# Fitting a nanobody to a SPOR domain-containing protein

How do you grip a surface that mixes charged and greasy side chains? This site on a cyanobacterial SPOR domain-containing protein has several glutamates, an arginine and scattered hydrophobic residues, spread over helix, strands and loops. Covering the hydrophobic parts is generally favorable, but a polar group that loses its water needs a new partner.

Target sequence: MFSPVYSLRSGDSFMVPTGLVFVRFAEGVPAESHQDAIEQAGYKINEIPPYAPHAAWVYAQSGEIADALSQLSKLEAIPDVENVEPQMLMQRSHR

Starting nanobody (VHH): QVQLVESGGGLVQPGRSLRLSCAASGYSISLYRSAWYRQAPGKQRELVASILVAGITKYADSVKGRFTISRDNGKNTVYLQMNSLKPEDTAVYYCNVGENDYWGQGTQVTVSS

In silico complex, binder last:
């Protein structure tokens, strides 16, 4: 699996995508109710946090991190979506 | 260190325009939702406009057709163009980036004769 590496403009930190994408729907809208739309956008639900039923962590059906990042507009187009945000981990230099 | 600095507020007459800017430093705004909120005295803060990572924009009904959110990733800056301003638009306007992660200090917009 290929994982692109990003850098911040300050310091030696790098942002590394995990392949997970956070999707938040309007309050009161269960993420489960949009499962079919998520799948048609090319993603699959990984987890719906128990105390945030209007949100989901999703991943690209292909399993490719690059696909998760390149298709975000398809998630944003789903009705009731208020935010779509790829999960990034900061990887610090040893220096 | 992450900072958001709003500018462009002021006192204007009804019907006029203002352009707000939110300059970000310490991180790239291209990976996050950006939004403008406003708060008038005695009222709760409300979402005015948002622009998502891939560029979808959303607006409160009260500002649709008059306000435009935009983003320049090269300048790491988010904008709010406010046309046809009304007294009801009077508020402190706040820039927000991320899932409520970062907030600016706010810029006052006053629309009055």
């Amino acid at each position: 699996m290929f994982s692109p590496v990003y850098s911040l403009r300050s310091g030696d930190s790098f942002m590394v995508p995990t392949g997970l994408v956070f999707v938040r729907f309007a309050e009161g809208v269960p993420a489960e109710s949009h499962q079919d739309a998520i799948e048609q956008a090319g993603y699959k639900i990984n987890e719906i946090p128990p105390y945030a039923p209007h949100a989901a962590w999703v991943y690209a059906q292909s399993g490719e991190i690059a696909d998760a990042l390149s298709q975000l507009s398809k998630l944003e187009a789903i009705p009731d979506v208020e935010n779509v945000e790829p999960q990034m981990l900061m990887q610090r230099s040893h220096r | 260190q992450v900072q958001l600095v709003e500018s462009g507020g002021g006192l204007v007459q009804p019907g006029r325009s203002l352009r707000l800017s939110c300059a970000a430093s310490g991180y790239s705004i291209s990976l996050y939702r950006s939004a403008w909120y406003r708060q008038a005295p005695g009222k709760q803060r409300e979402l005015v406009a948002s622009i998502l990572v891939a560029g979808i924009t959303k607006y409160a009904d009260s500002v649709k057709g008059r306000f435009t959110i935009s983003r320049d990733n090269g300048k790491n800056t988010v904008y709010l163009q406010m046309n046809s301003l009304k007294p009801e638009d009077t508020a402190v306007y706040y820039c927000n980036v991320g899932e409520n992660d970062y907030w600016g200090q706010g810029t006052q917009v006053t629309v009055s004769s």

Numbering runs sequentially along each chain, with no antibody scheme. Nothing here is measured in a lab: structures and outcomes are all computed. Each variant is made from, and compared with, the best design so far, which I call the template. Mutations are always in the binder.

## The loops over the target's strands

Let's talk about L31->P + V53->P. The pair is predicted to hurt binding badly. In the starting binder, L31 of CDR1 grazes the target's M15, E85 and P86, while V53 of CDR2 makes a backbone hydrogen bond to its E76. The variant cannot be placed reliably. Proline restricts the backbone and has no amide hydrogen to donate, so either mutation could be responsible.

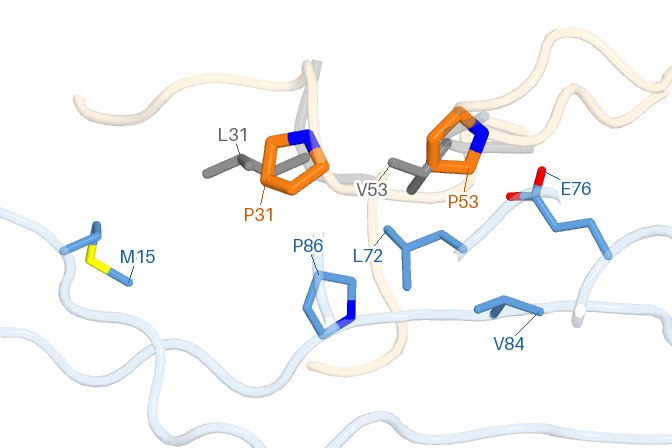
L31->P + V53->P near the target's M15, E76 and P86, with old side chains gray, new ones orange and target residues blue, as in all close-ups. Throughout, dashed lines are the polar contacts of just the one model drawn; the text goes by what most predictions agree on, which may be fewer bonds.

The E99->G variant is expected to bind less tightly than the template. E99, in CDR3, forms a salt bridge with the target's R24, hydrogen-bonds to N83 and lies against F22. Glycine gives all that up and only brushes the target's E85. It does remove an acid from the vicinity of E85, but that apparently fails to cover the loss.

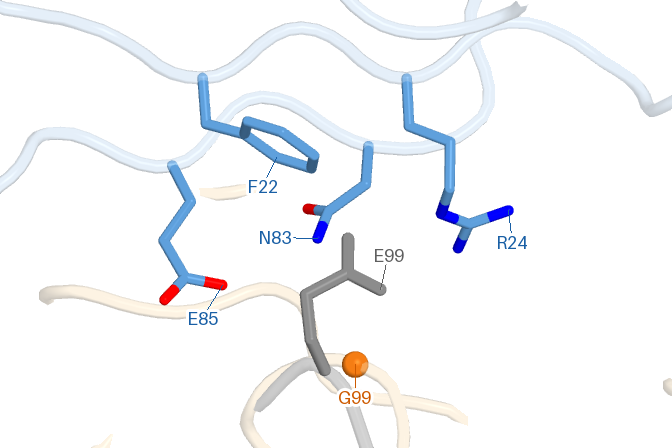
E99->G with the target's F22, R24, N83 and E85.

When L31->F + E99->D is applied, the modelled interaction strengthens. Where leucine only skimmed the surface, F31 settles against the target's Y6, M15 and M88, a patch well suited to an aromatic ring. The shorter D99 loses the target's F22 but keeps the R24 salt bridge and N83 hydrogen bond, and it no longer sits close to the like-charged E85. Either change could account for the gain, and both enter the template.

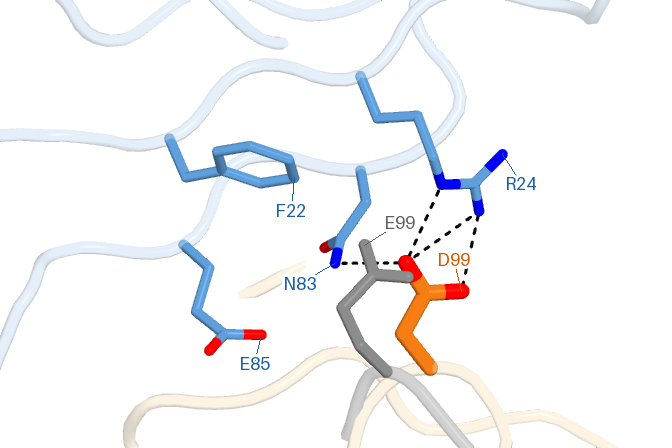
E99->D with the target's F22, R24, N83 and E85.

## CDR2 between helix and strand

The modelled interface after L52->I + A54->S is much less stable. In the template's CDR2, L52 rests on the target's E76, E82 and N83, and A54 nestles against the helix at L72, S73 and E76, with a backbone hydrogen bond to E76. The variant yields no trustworthy complex. Branching next to the backbone at 52, or a hydroxyl in the snug space at 54, might disturb the loop.

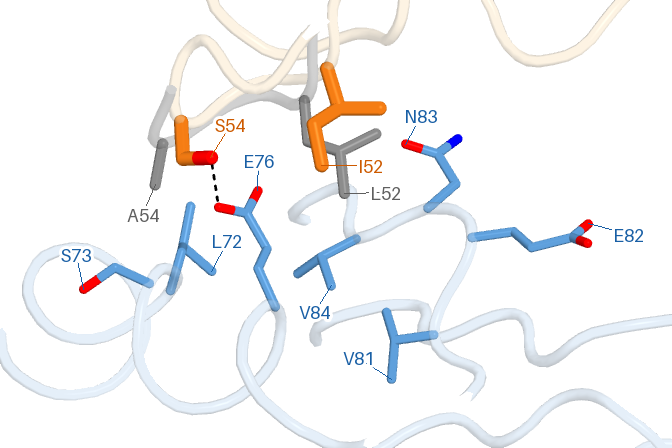
L52->I + A54->S among the target's L72, S73, E76, E82 and N83.

According to the prediction, S28->T + K58->N makes the binder far worse at holding the target. Position 28, in CDR1, stays peripheral, with threonine brushing the target's M15 as well as L8. In CDR2, K58 hydrogen-bonds to the backbone of the target's V81, whereas the shorter asparagine finds no lasting partner. That lost bond is my main suspect, although the pairing leaves it unproven.

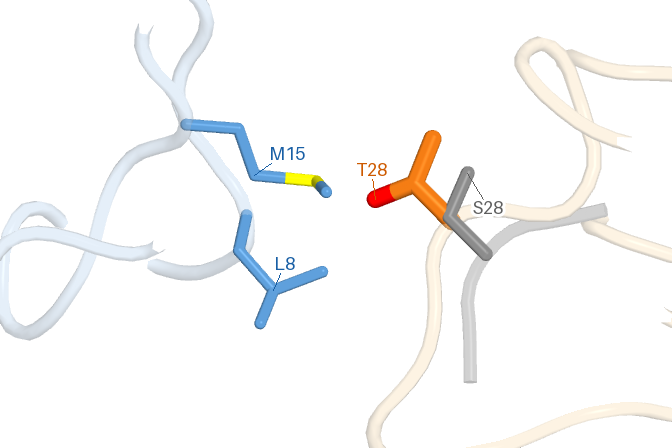
S28->T with the target's L8 and M15.

Next, let's talk about I56->T. It is predicted to help binding. In CDR2, I56 already leans on the target's E76 and bonds to it through the backbone. Threonine keeps both interactions and adds a side-chain hydrogen bond, though the binder's G55 loses its backbone bond to E76. A hydroxyl probably suits this carboxylate better than plain hydrocarbon does. T56 joins the template.

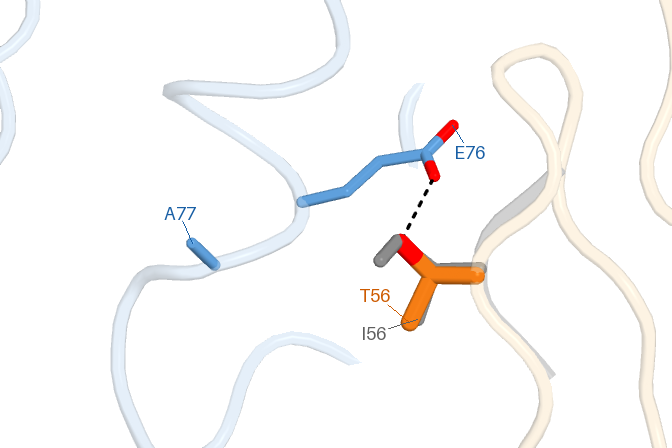
I56->T beside the target's E76 and A77.

The T56->Y + K58->I variant is expected to bind far less tightly than the template. No dependable docking emerges, so only the old contacts can guide us. Tyrosine carries its hydroxyl much farther out than threonine, perhaps overshooting the target's E76, and an isoleucine side chain cannot hydrogen-bond to the V81 backbone. Both of these polar attachments are put at risk together.

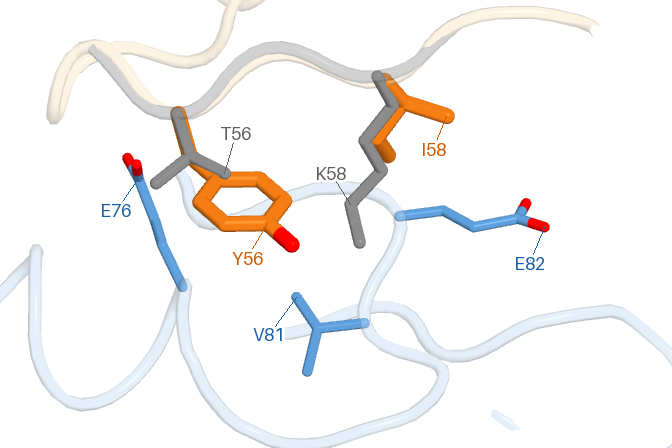
T56->Y + K58->I, laid onto the earlier design's pose, with the target's E76, V81 and E82.

## The strand around the target's N83 and E85

When R33->P is applied, predicted binding weakens drastically. R33, in CDR1, lies against the target's N83 and uncomfortably near the like-charged R24. Proline removes that charge, yet the complex can no longer be modelled with confidence. Any electrostatic relief is presumably outweighed by the lost packing or by proline's constraint on the backbone.

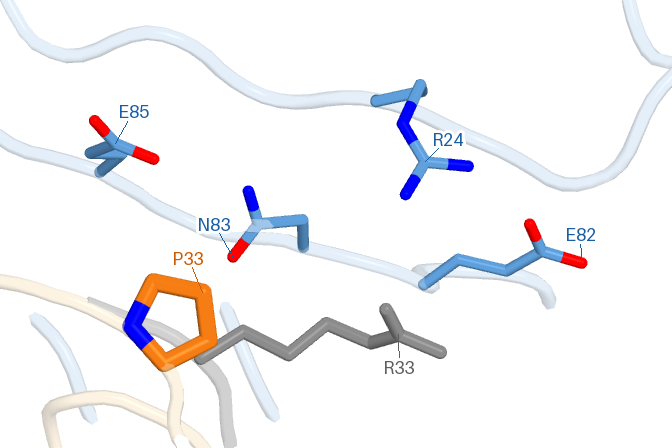
R33->P with the target's R24, E82, N83 and E85.

The interface after T56->R + D99->S is computed to be much less stable. R56 stays against the target's E76 and hydrogen-bonds to the backbones of E76 and V81. The binder's K58 trades its V81 bond for a salt bridge with E82, and V53 comes away from the target's P86. In CDR3, S99 bonds to the target's E85 and abandons R24 and N83. The new polar contacts seem a poor exchange for the old ones.

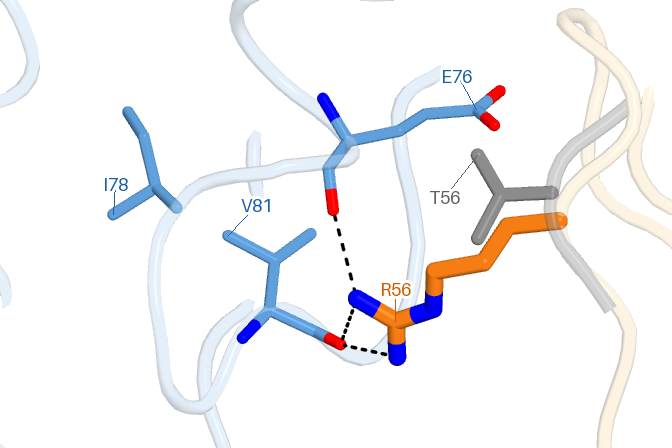
T56->R with the target's E76, I78 and V81.

According to the prediction, Y32->F leaves the binder about as good at holding the target. This CDR1 ring lies against the target's E85 either way, and phenylalanine also touches M15. Nearby, the binder's R33 gains a backbone hydrogen bond to E85, and V53 moves against the same residue, with no clear payoff. The tyrosine hydroxyl looks dispensable, but the template keeps Y32.

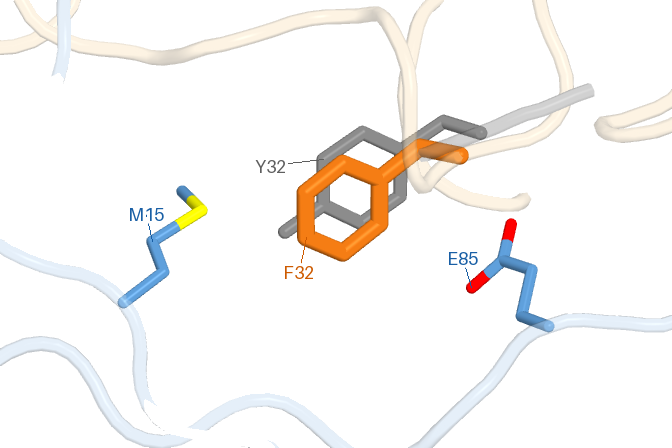
Y32->F with the target's M15 and E85.

Now take F31->Y + L52->V, which is predicted to hurt binding severely. Y31 remains on the target's Y6 and M88, touching M15 where the template's phenylalanine touches P86. The smaller V52 keeps the target's E76 and N83 but loses E82. The binder's R33 and V53 again pick up E85. A hydroxyl on a greasy patch or an underfilled position 52 could each cost something, though these modest shifts hardly explain so large a drop.

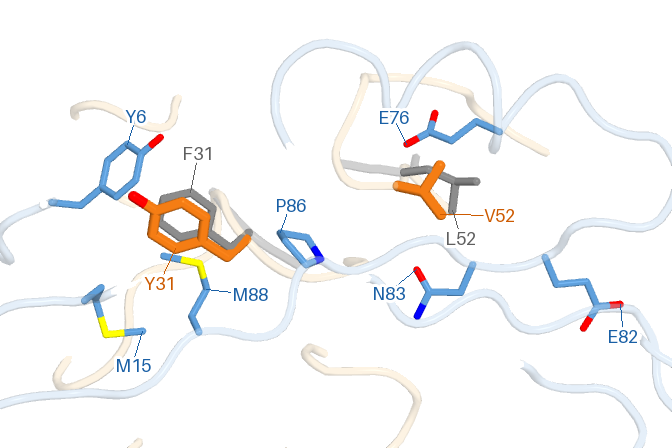
F31->Y + L52->V with the target's Y6, M15, E76, E82, N83, P86 and M88.

The L52->F + D99->N variant should, by the prediction, bind less tightly than the template. F52 keeps leucine's partners and spreads onto the target's V81 and V84, while the binder's A54 loses its packing against E76. N99 still hydrogen-bonds to the target's R24, but it has no charge for a salt bridge and lets go of N83. The neutral amide is a likely cause, and the larger ring may also be displacing CDR2.

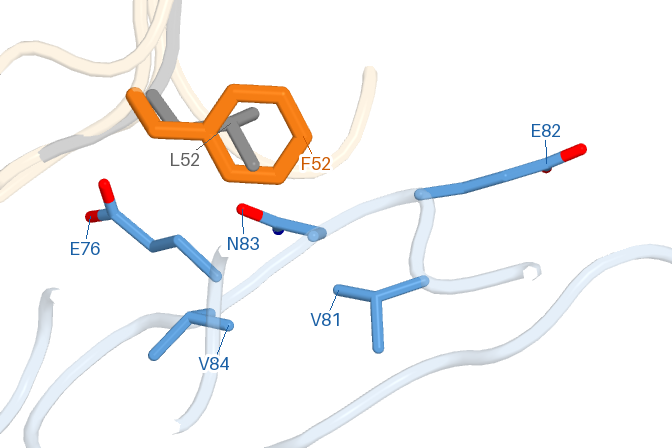
L52->F with the target's E76, V81, E82, N83 and V84.

## The CDR2 tip and CDR3

When V53->I + G55->E is applied, the computed grip on the target weakens. I53 retains valine's contacts with the target's L72 and P86 and its backbone bond to E76, and it also reaches V84. E55, like the glycine before it, only skims the target's E76. The contacts show no obvious loss. Perhaps the new acid is repelled by E76, or the turn needs glycine's flexibility.

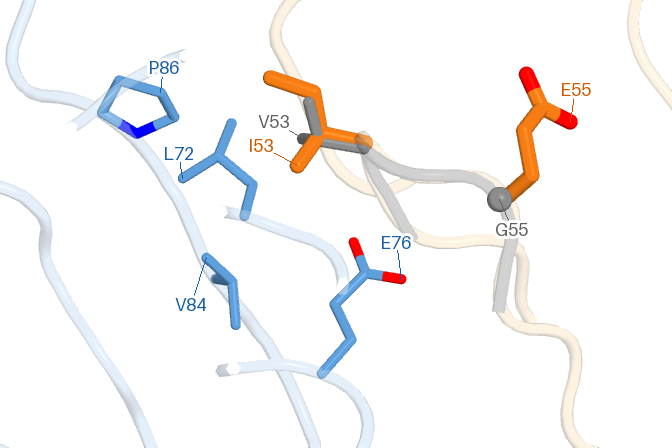
V53->I + G55->E with the target's L72, E76, V84 and P86.

The predicted interface after D99->L is less stable. Leucine lies against the target's F22 and E85 but forfeits the R24 salt bridge and N83 hydrogen bond. The binder's F31 also slips off the target's Y6, while R33 and V53 gain their E85 contacts. Together with the glycine result, this suggests that position 99 earns its place through polar pairing, which hydrophobic bulk does not replace.

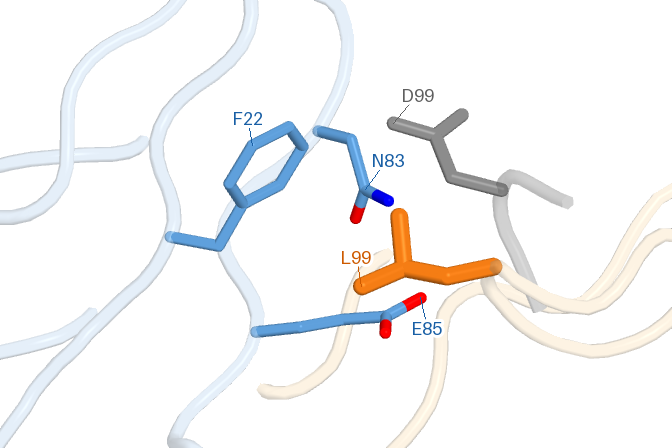
D99->L, with the old binder laid onto the new pose, beside the target's F22, N83 and E85.

According to the prediction, T56->K + D99->S makes the binder worse at holding the target. K56 hydrogen-bonds to the backbone of the target's E76 but forms no salt bridge with it. The binder's G55 regains its backbone bond to E76, and K58 loses its bond to the target's V81. S99 again swaps R24 and N83 for E85. Both variants with a long basic residue at 56 displace the K58 bond, but both also carry S99, so the blame cannot be divided.

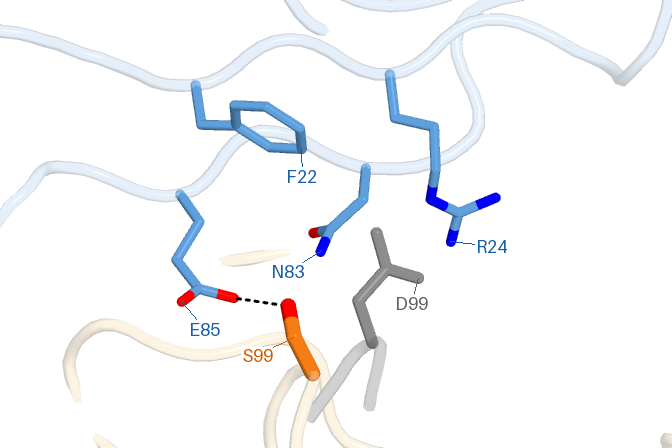
D99->S with the target's F22, R24, N83 and E85.

## Facing the target's glutamates

Let's turn to Y32->R + L52->D. This combination is predicted to do heavy damage to binding. In the template, Y32 rests on the target's E85, and L52 on its E76, E82 and N83. The variant has no reliable bound arrangement to inspect. Both mutations introduce charge beside target glutamates, opposite in sign at 32 and alike at 52, which makes the aspartate the more natural suspect.

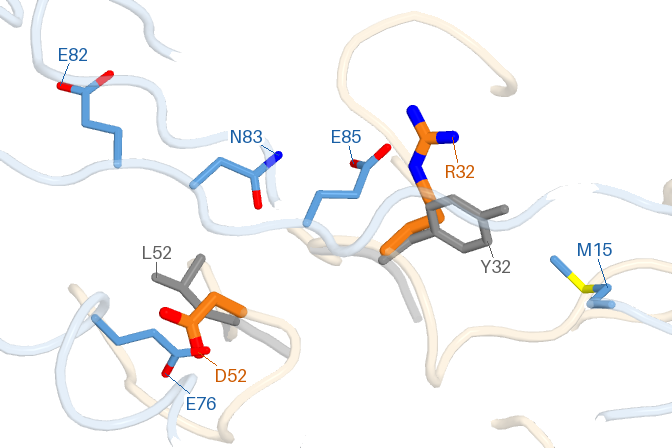
Y32->R + L52->D, laid onto the earlier design's pose, with the target's M15, E76, E82, N83 and E85.

The T56->S variant is expected to bind about as well as the template. Serine reproduces threonine's packing and its backbone and side-chain hydrogen bonds with the target's E76, and the binder's G55 recovers its own backbone bond there. The hydroxyl therefore seems to matter more than the methyl group. T56 stays.

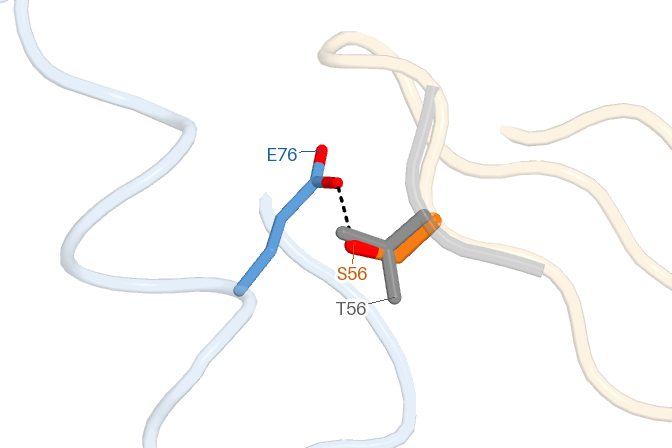
T56->S beside the target's E76.

When Y32->R is applied alone, predicted binding strengthens. Arginine lies along the target's E85 as tyrosine does and adds a salt bridge to it. The binder's R33 and V53 also gain their E85 contacts, but those appear with Y32->F to no clear benefit, so the charge pair is the likelier explanation. This also points to L52->D as the trouble in the earlier combination. R32 goes into the template.

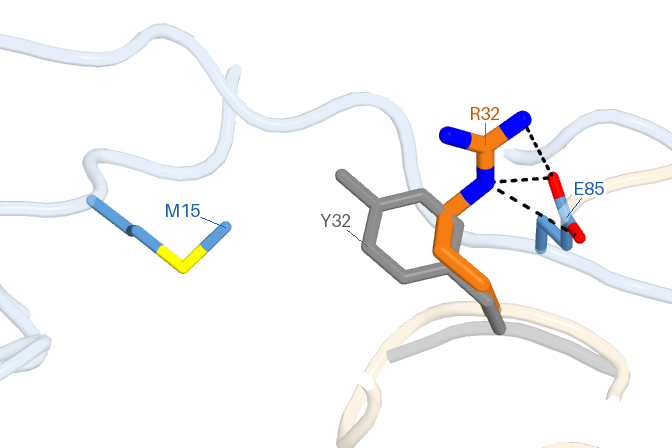
Y32->R with the target's M15 and E85.

The modelled interface after A54->I is less stable. Isoleucine touches the same helical residues of the target as alanine, L72, S73 and E76, and keeps the backbone bond to E76. However, the binder's neighboring V53 loses contact with L72. The extra bulk probably props the loop away from the helix, so A54 stays.

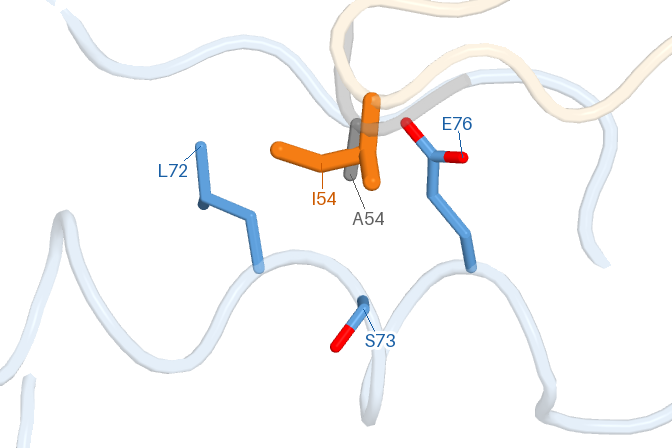
A54->I against the target's L72, S73 and E76.

## The whole interface

The best design overall carries L31->F + Y32->R + I56->T + E99->D. It has a confidently modelled interface and is predicted to bind far better than the starting nanobody.

Final sequence: QVQLVESGGGLVQPGRSLRLSCAASGYSISFRRSAWYRQAPGKQRELVASILVAGTTKYADSVKGRFTISRDNGKNTVYLQMNSLKPEDTAVYYCNVGDNDYWGQGTQVTVSS

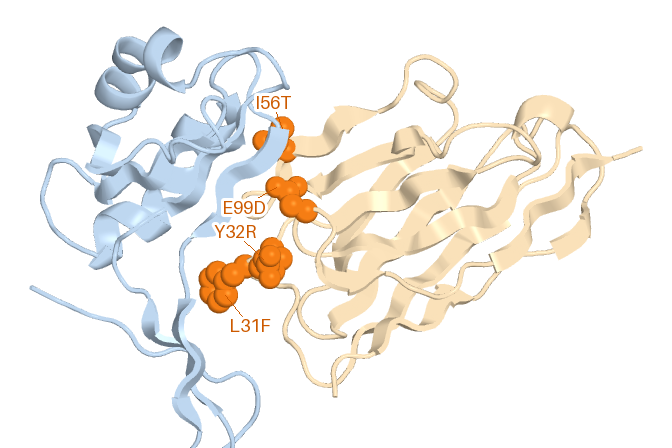
The final complex, with the target pale blue, the binder pale orange and side chains that differ from the start shown as orange spheres.

Along the target's strands, the predictions favor matched charges: an acid at binder position 99 for R24 and N83, and arginine at 32 for E85. They also favor phenylalanine at 31 over the target's Y6, M15, P86 and M88, although F31 and D99 arrive together and their separate worth is unknown.

At the helix, the predictions favor a compact CDR2. The binder's V53, A54 and T56 hold the target's E76 through backbone hydrogen bonds, with a small side chain at 54 and a short hydroxyl, threonine or serine, at 56. Leucine at 52 and lysine at 58, which reaches the target's V81 backbone, also look worth keeping. Every variant that changes them fares worse, though always with a second mutation present.

The predictions argue against proline at binder position 33, bulk at 54 and losing the acid at 99. On the weaker evidence of paired mutations, they also discourage prolines at 31 and 53, acids at 52 or 55 near the target's glutamates, and long side chains at 56.